User: How can a small binder cover a surface that mixes greasy side chains, charged groups and strand backbone in need of hydrogen bonds? The target is 3-hydroxyacyl-ACP dehydratase from Campylobacterota.

Target sequence: MIDFPIPHIPPIKFVDSLISSDEKNASVKIKFDQIPTIGMLVEAAAQSSSGIDDGNKEKIQMGFLIALKNIKLLEEPLSKEYILNIHLDHKIENFKSFSFIVLDNDKKVASGSISISLEEV

Starting binder: MTLEEAKEEFKKLKKESRKLFKKAKKTGDFEELNREIIPLKLEFIRTVDSIEIEDLNDIEVGIAPIIENR

Predicted starting complex, target first:
């Protein structure tokens, strides 16, 4: 068990850069100050979901992570940098469901699905 | 921690996150929200880490991570 003390600036930024995106997909470089835990990878996936531009971006919205599904740790995390690929599976009203894969080069390290509820400010 | 204990922790985090969100909506100060939410995000991460990986399937979680759209 590893405690994760973060003196990070808000938001806790695991997203380093956006590599590519379209209306349904984003590929995001993520970085950590330590070998990440599964909880950190899940948070990184939530942050990465904002890289998908589905066409309605004129309003400031806050996304709330509301569900986790099929979270798997496929390989032991051994790096502090990864590529996270995230896909928008479906969108209904203010809810979006995403699936993600975390890659260390070509090796799949983690995968899963998250659901996010968007609320206007 | 057990799955049931984690679910209760997620409910607590949801309640606390909603309080901070409502405060930010009234004040318009979302930079303060981003600072105040850090301990809740840390606790969310620790809570997820405390669950057996086999149990991380179809779990309803609270409002812990805040994603700001532009």

Advisor: Nonpolar packing has to fit around those polar groups. All structures and outcomes here come from predictions, with interface scores standing in for measured affinities. Each design makes substitutions in the parent sequence, the best binder so far.

User: What do E60H and I66V do?

Advisor: They leave the score about level, so neither is kept. In the first strand, H60 adds a hydrogen bond to the backbone of target I66. In the second, V66 packs against target P7 and M62, where isoleucine only grazes the surface.

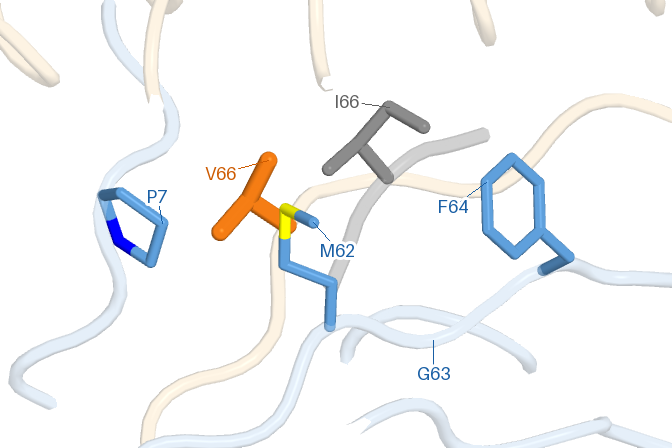
I66V beside target P7 and M62, with the old side chain gray, the new one orange and target residues blue. Only one of the repeated predictions is pictured each time, with dashes for its possible hydrogen bonds; some don't hold up in repeat predictions, and the text doesn't count them.

User: And L42Q with I67F?

Advisor: This design ties with the parent sequence. Q42, in the second helix, loosens leucine's contact with target I12, while the larger F67 reaches target P7, I60 and M62. Loss and gain may cancel.

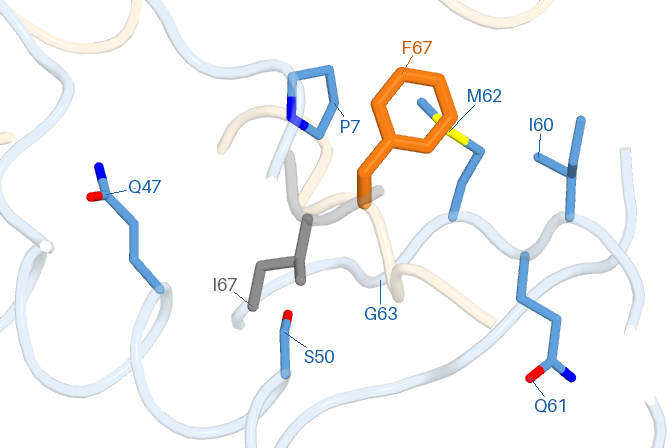
I67F near target P7, S50, I60 and M62.

User: What about F30V, K41N and V61W?

Advisor: The design is inferior by the score. In the second helix, V30 loses target M62 and V121, and N41 replaces a salt bridge to target E43 with a hydrogen bond. Loop residue W61, perhaps too bulky, gives up valine's packing and backbone bond along target L65 to L68. Any of these could matter.

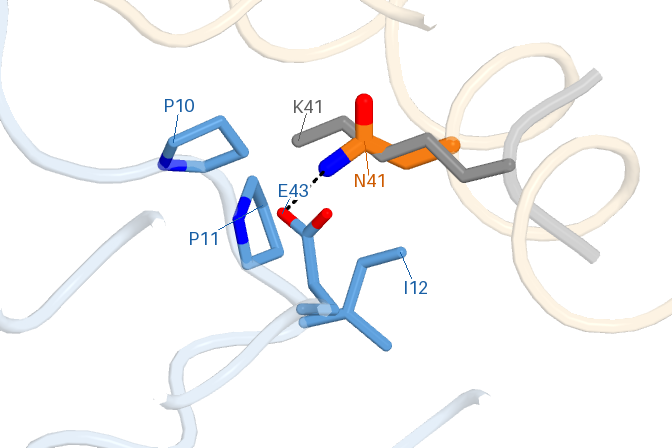
K41N beside target I12 and E43.

User: N57T, D58N and I67F?

Advisor: The score is essentially unchanged. T57 pairs with the backbone of target N70 and F67 again adds packing, but N58 loses a backbone bond to target L68.

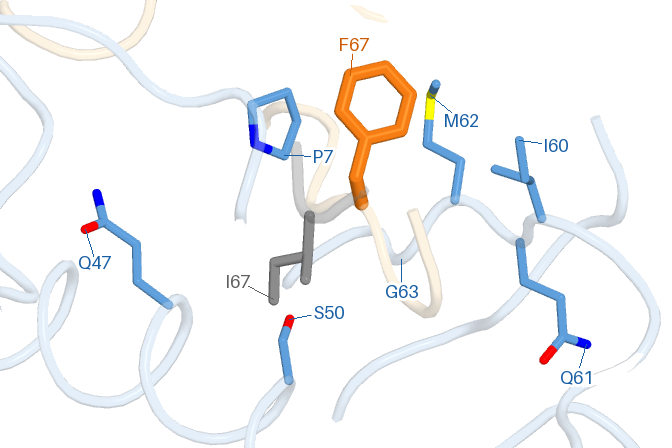
I67F among target P7, I60 and M62.

User: How about R35F and R70D?

Advisor: They are neutral by the score. Helix position 35 has no stable target contact with either residue, and the binder's terminal residue loses only a glancing touch on target K57.

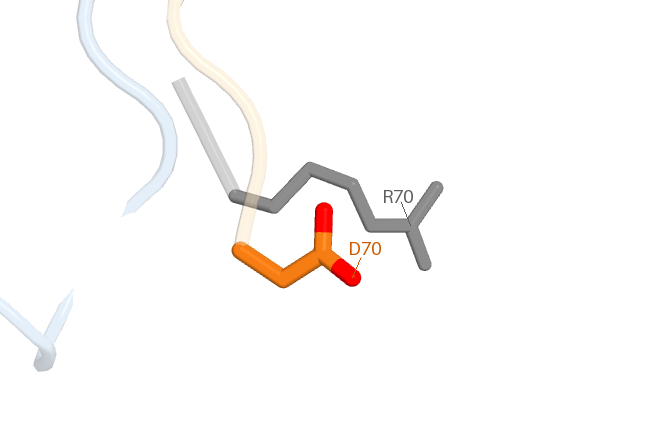
R70D, with no target residue close enough to draw.

User: What follows from N34Q, I63E and E68I?

Advisor: This design is superior by the score and becomes the parent sequence. The longer Q34 reaches from the second helix to target P7. Strand position 68, previously almost detached, packs against target S50 and pairs with the backbone of target Q61. Loop residue E63 meets target L65, though near the like charge of target E43. This comparison alone cannot apportion credit.

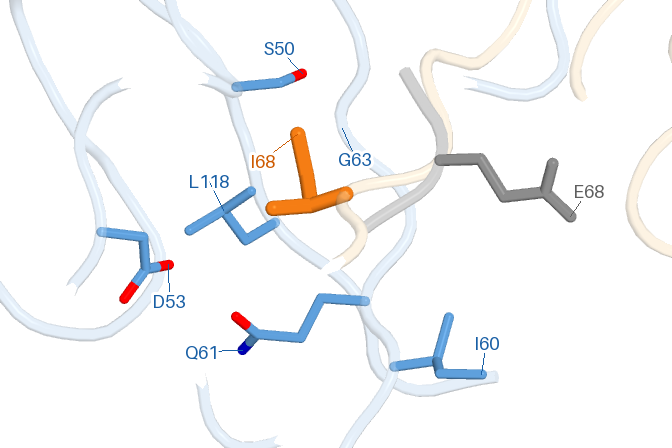
E68I near target S50, I60 and Q61.

User: I38R and V48K, in the second helix?

Advisor: By the score, the pair is inferior. R38 loses isoleucine's contact with target I9. K48 reaches target V42, but binder F44 loses target V42 and L65. Long charged chains probably suit these nonpolar patches poorly.

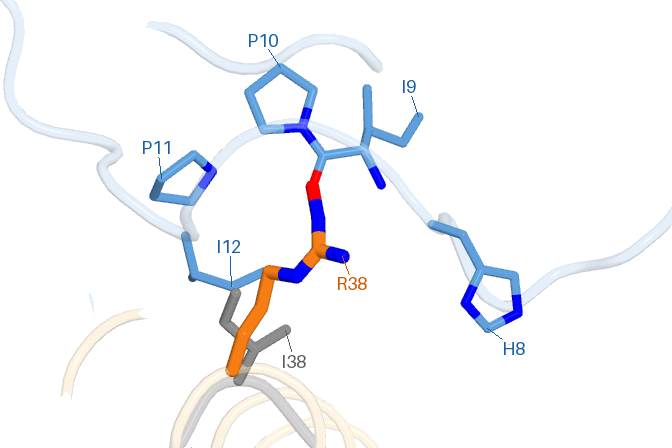
I38R beside target I9, P11 and I12.

User: What about I45Q with L56P?

Advisor: The result is far inferior by the score. Q45 retains the helix's contacts with target F14, G39, M40 and E43, but puts an amide in a largely greasy spot. Loop residue P56 loses backbone bonds to target N70 and I71, plausibly because proline lacks an amide hydrogen and restricts the chain.

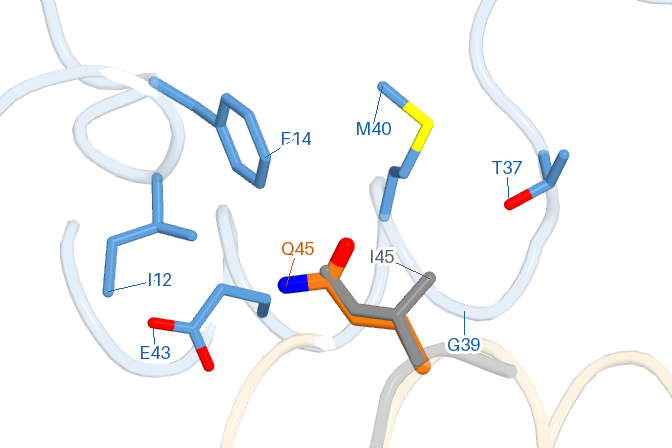
I45Q among target F14, G39, M40 and E43.

User: I45V, E63G and N69H?

Advisor: These give an inferior score. The shorter V45 no longer reaches target F14 or E43, and G63 nearly lets go of target L65. Position 69, near the binder's end, is peripheral either way.

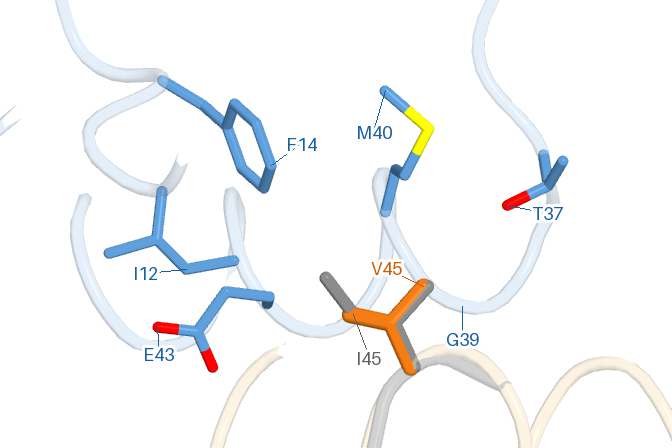
I45V near target F14, G39 and M40.

User: And F30Y with I45M?

Advisor: The score holds about steady, and the parent sequence stays. Y30 still covers target M62 and V121, and M45 keeps all of isoleucine's partners. Similar chemistry appears to be tolerated at both positions.

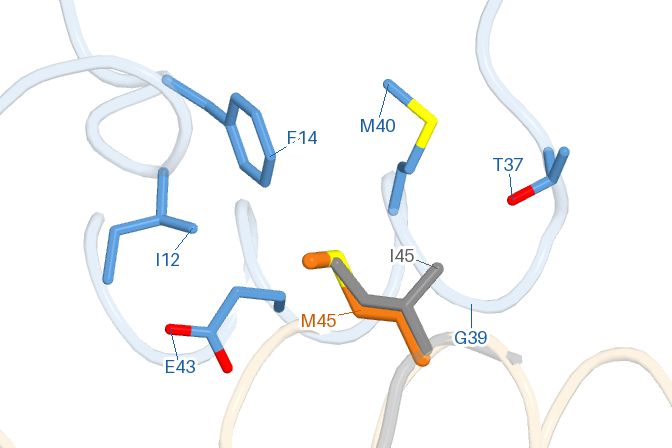
I45M beside target F14, M40 and E43.

User: What do V61T and I68L do?

Advisor: They make the design inferior by the score. Both positions lose their packing and their backbone bonds, to target I66 and Q61 respectively. Helix contacts also change, suggesting that these modest substitutions shift the modelled pose.

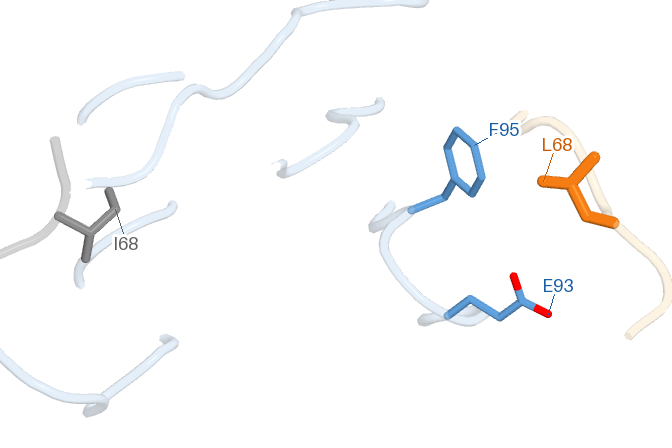
I68L with target E93 and F95, the old binder overlaid on the new pose.

User: What if Q34N and I68E restore two starting residues?

Advisor: The score is comparable, so the parent sequence keeps Q34 and I68. N34 loses target P7, while E68 retains the contacts with target S50 and Q61. Only I63E now separates this design from the start, which points to it as the source of the earlier gain, although its contacts do not clearly explain why.

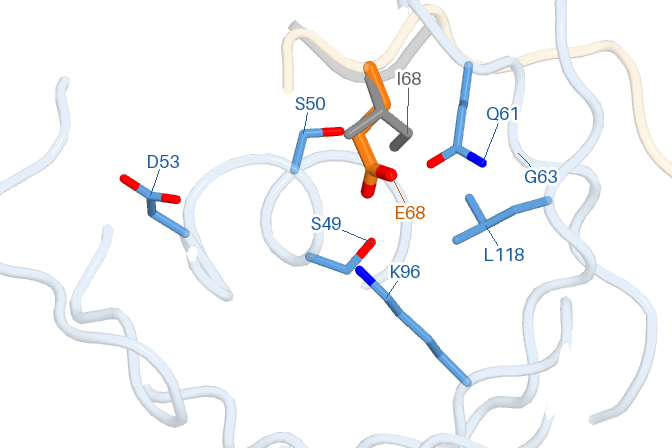
I68E near target S50, Q61 and K96.

User: F21L and I45K?

Advisor: That combination is inferior by the score. In the first helix, L21 keeps target M62 and F64 but loses target E119. K45 loses target F14 and E43, forming no salt bridge despite the nearby acid.

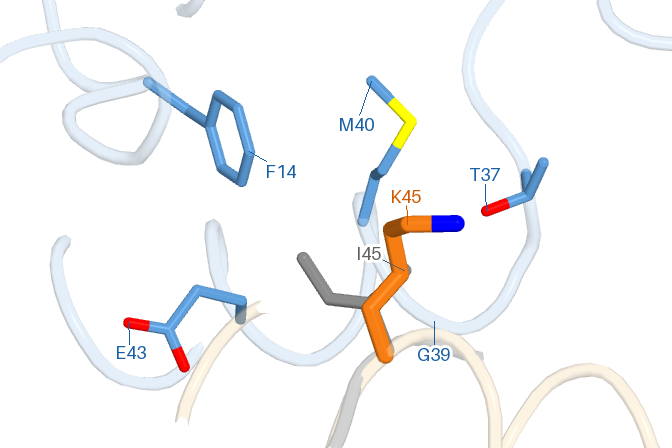
I45K among target F14, M40 and E43.

User: How do the loop substitutions L56V and P65R fare?

Advisor: Their score is inferior. R65 gains a salt bridge to target E43 and a backbone bond to target G63, but drops proline's contact with target M62. V56 loses the backbone bond to target N70, and binder I68 its bond to target Q61. The disturbed pairing may outweigh the gains.

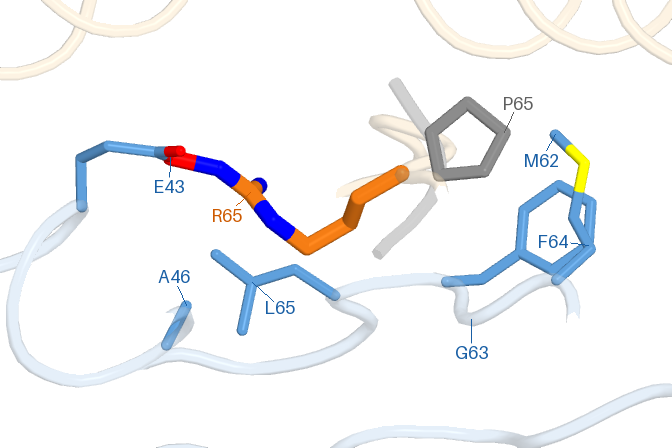
P65R beside target E43, A46, G63 and F64.

User: I45Y with L56G?

Advisor: This design is inferior by a large margin in the score. Y45 keeps isoleucine's partners and adds target I12, while G56 loses both packing and backbone bonds around target I71. A floppier loop could be responsible, as could crowding by tyrosine.

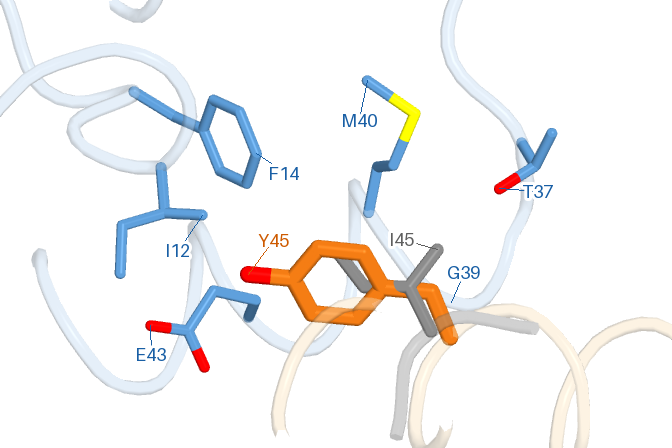
I45Y near target I12, F14 and M40.

User: What about K41D and D49M?

Advisor: By the score, they are far inferior. D41 hydrogen-bonds to target H8, but replaces the salt bridge to target E43 with a likely repulsion. Farther along the helix, M49 still touches target T37, yet loses aspartate's hydrogen bonds to it and to the backbone of target G39.

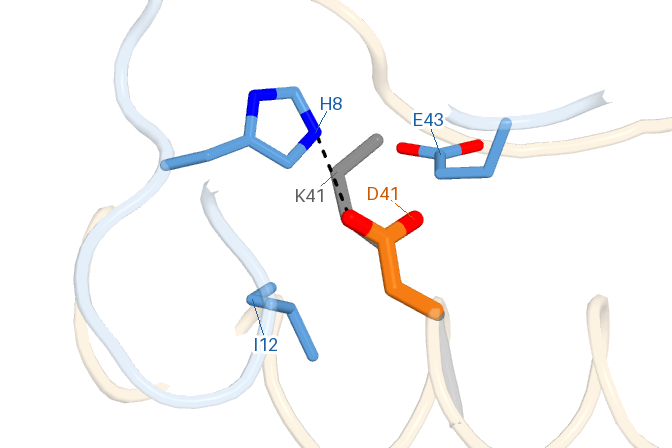
K41D beside target H8, I12 and E43.

User: And N57T with I67L?

Advisor: The pair is superior by the score, and both enter the parent sequence. Like the residues they replace, T57 bonds to the backbone of target N70 and L67 rests against target P7 and M62. Binder I59 gains packing against target L68, so the strand may sit better, but the contacts offer little further explanation.

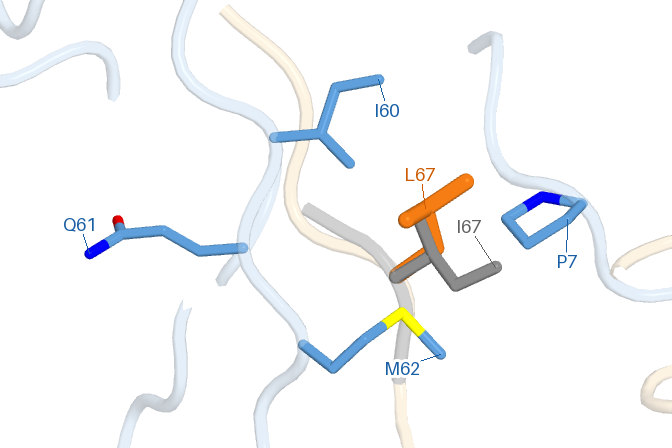
I67L near target P7 and M62.

User: What happens with R18N, D49E and E63R?

Advisor: The design is far inferior by the score. N18, in the first helix, loses the salt bridge to target E119 and packing against target F64. The longer E49 keeps target T37 but misses the backbone of target G39. R63 leaves target L65 without pairing with target E43.

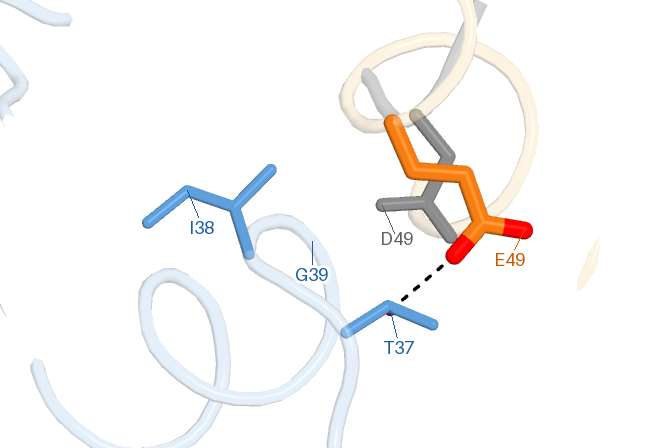
D49E beside target T37, I38 and G39.

User: Which design is best overall?

Advisor: It is the one carrying N34Q, N57T, I63E, I67L and E68I, which is superior to the start by the score and has a confidently predicted interface.

Final binder: MTLEEAKEEFKKLKKESRKLFKKAKKTGDFEELQREIIPLKLEFIRTVDSIEIEDLTDIEVGEAPILINR

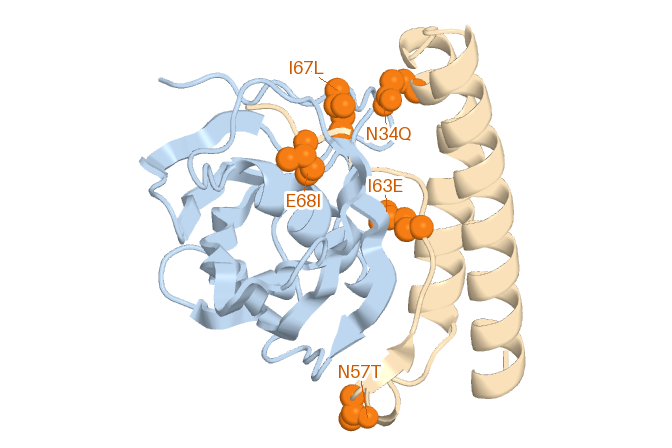
The whole final complex, with the target pale blue, the binder pale orange and side chains that differ from the start as orange spheres.

User: So what does this target want from a binder?

Advisor: The predictions favor nonpolar helix packing alongside backbone pairing with the target's strand, though grouped substitutions make individual preferences tentative. On the binder's helices, they favor aromatics at 21 and 30, a hydrophobe at 38, and isoleucine or methionine at 45 to reach target F14. The favored polar anchors are R18 against target E119, K41 against target E43, and the short D49 against target T37 and G39.

Along the binder's extended segment, they favor L56 and V61 with their backbone bonds intact, E63, P65, and T57 together with L67. Position 68 accepts isoleucine or glutamate.

They disfavor charged or polar replacements in the helix's greasy patches, reversed charge at 41, and proline or glycine at 56. Added contacts are no assurance of better predicted binding, especially when backbone pairing is lost in exchange.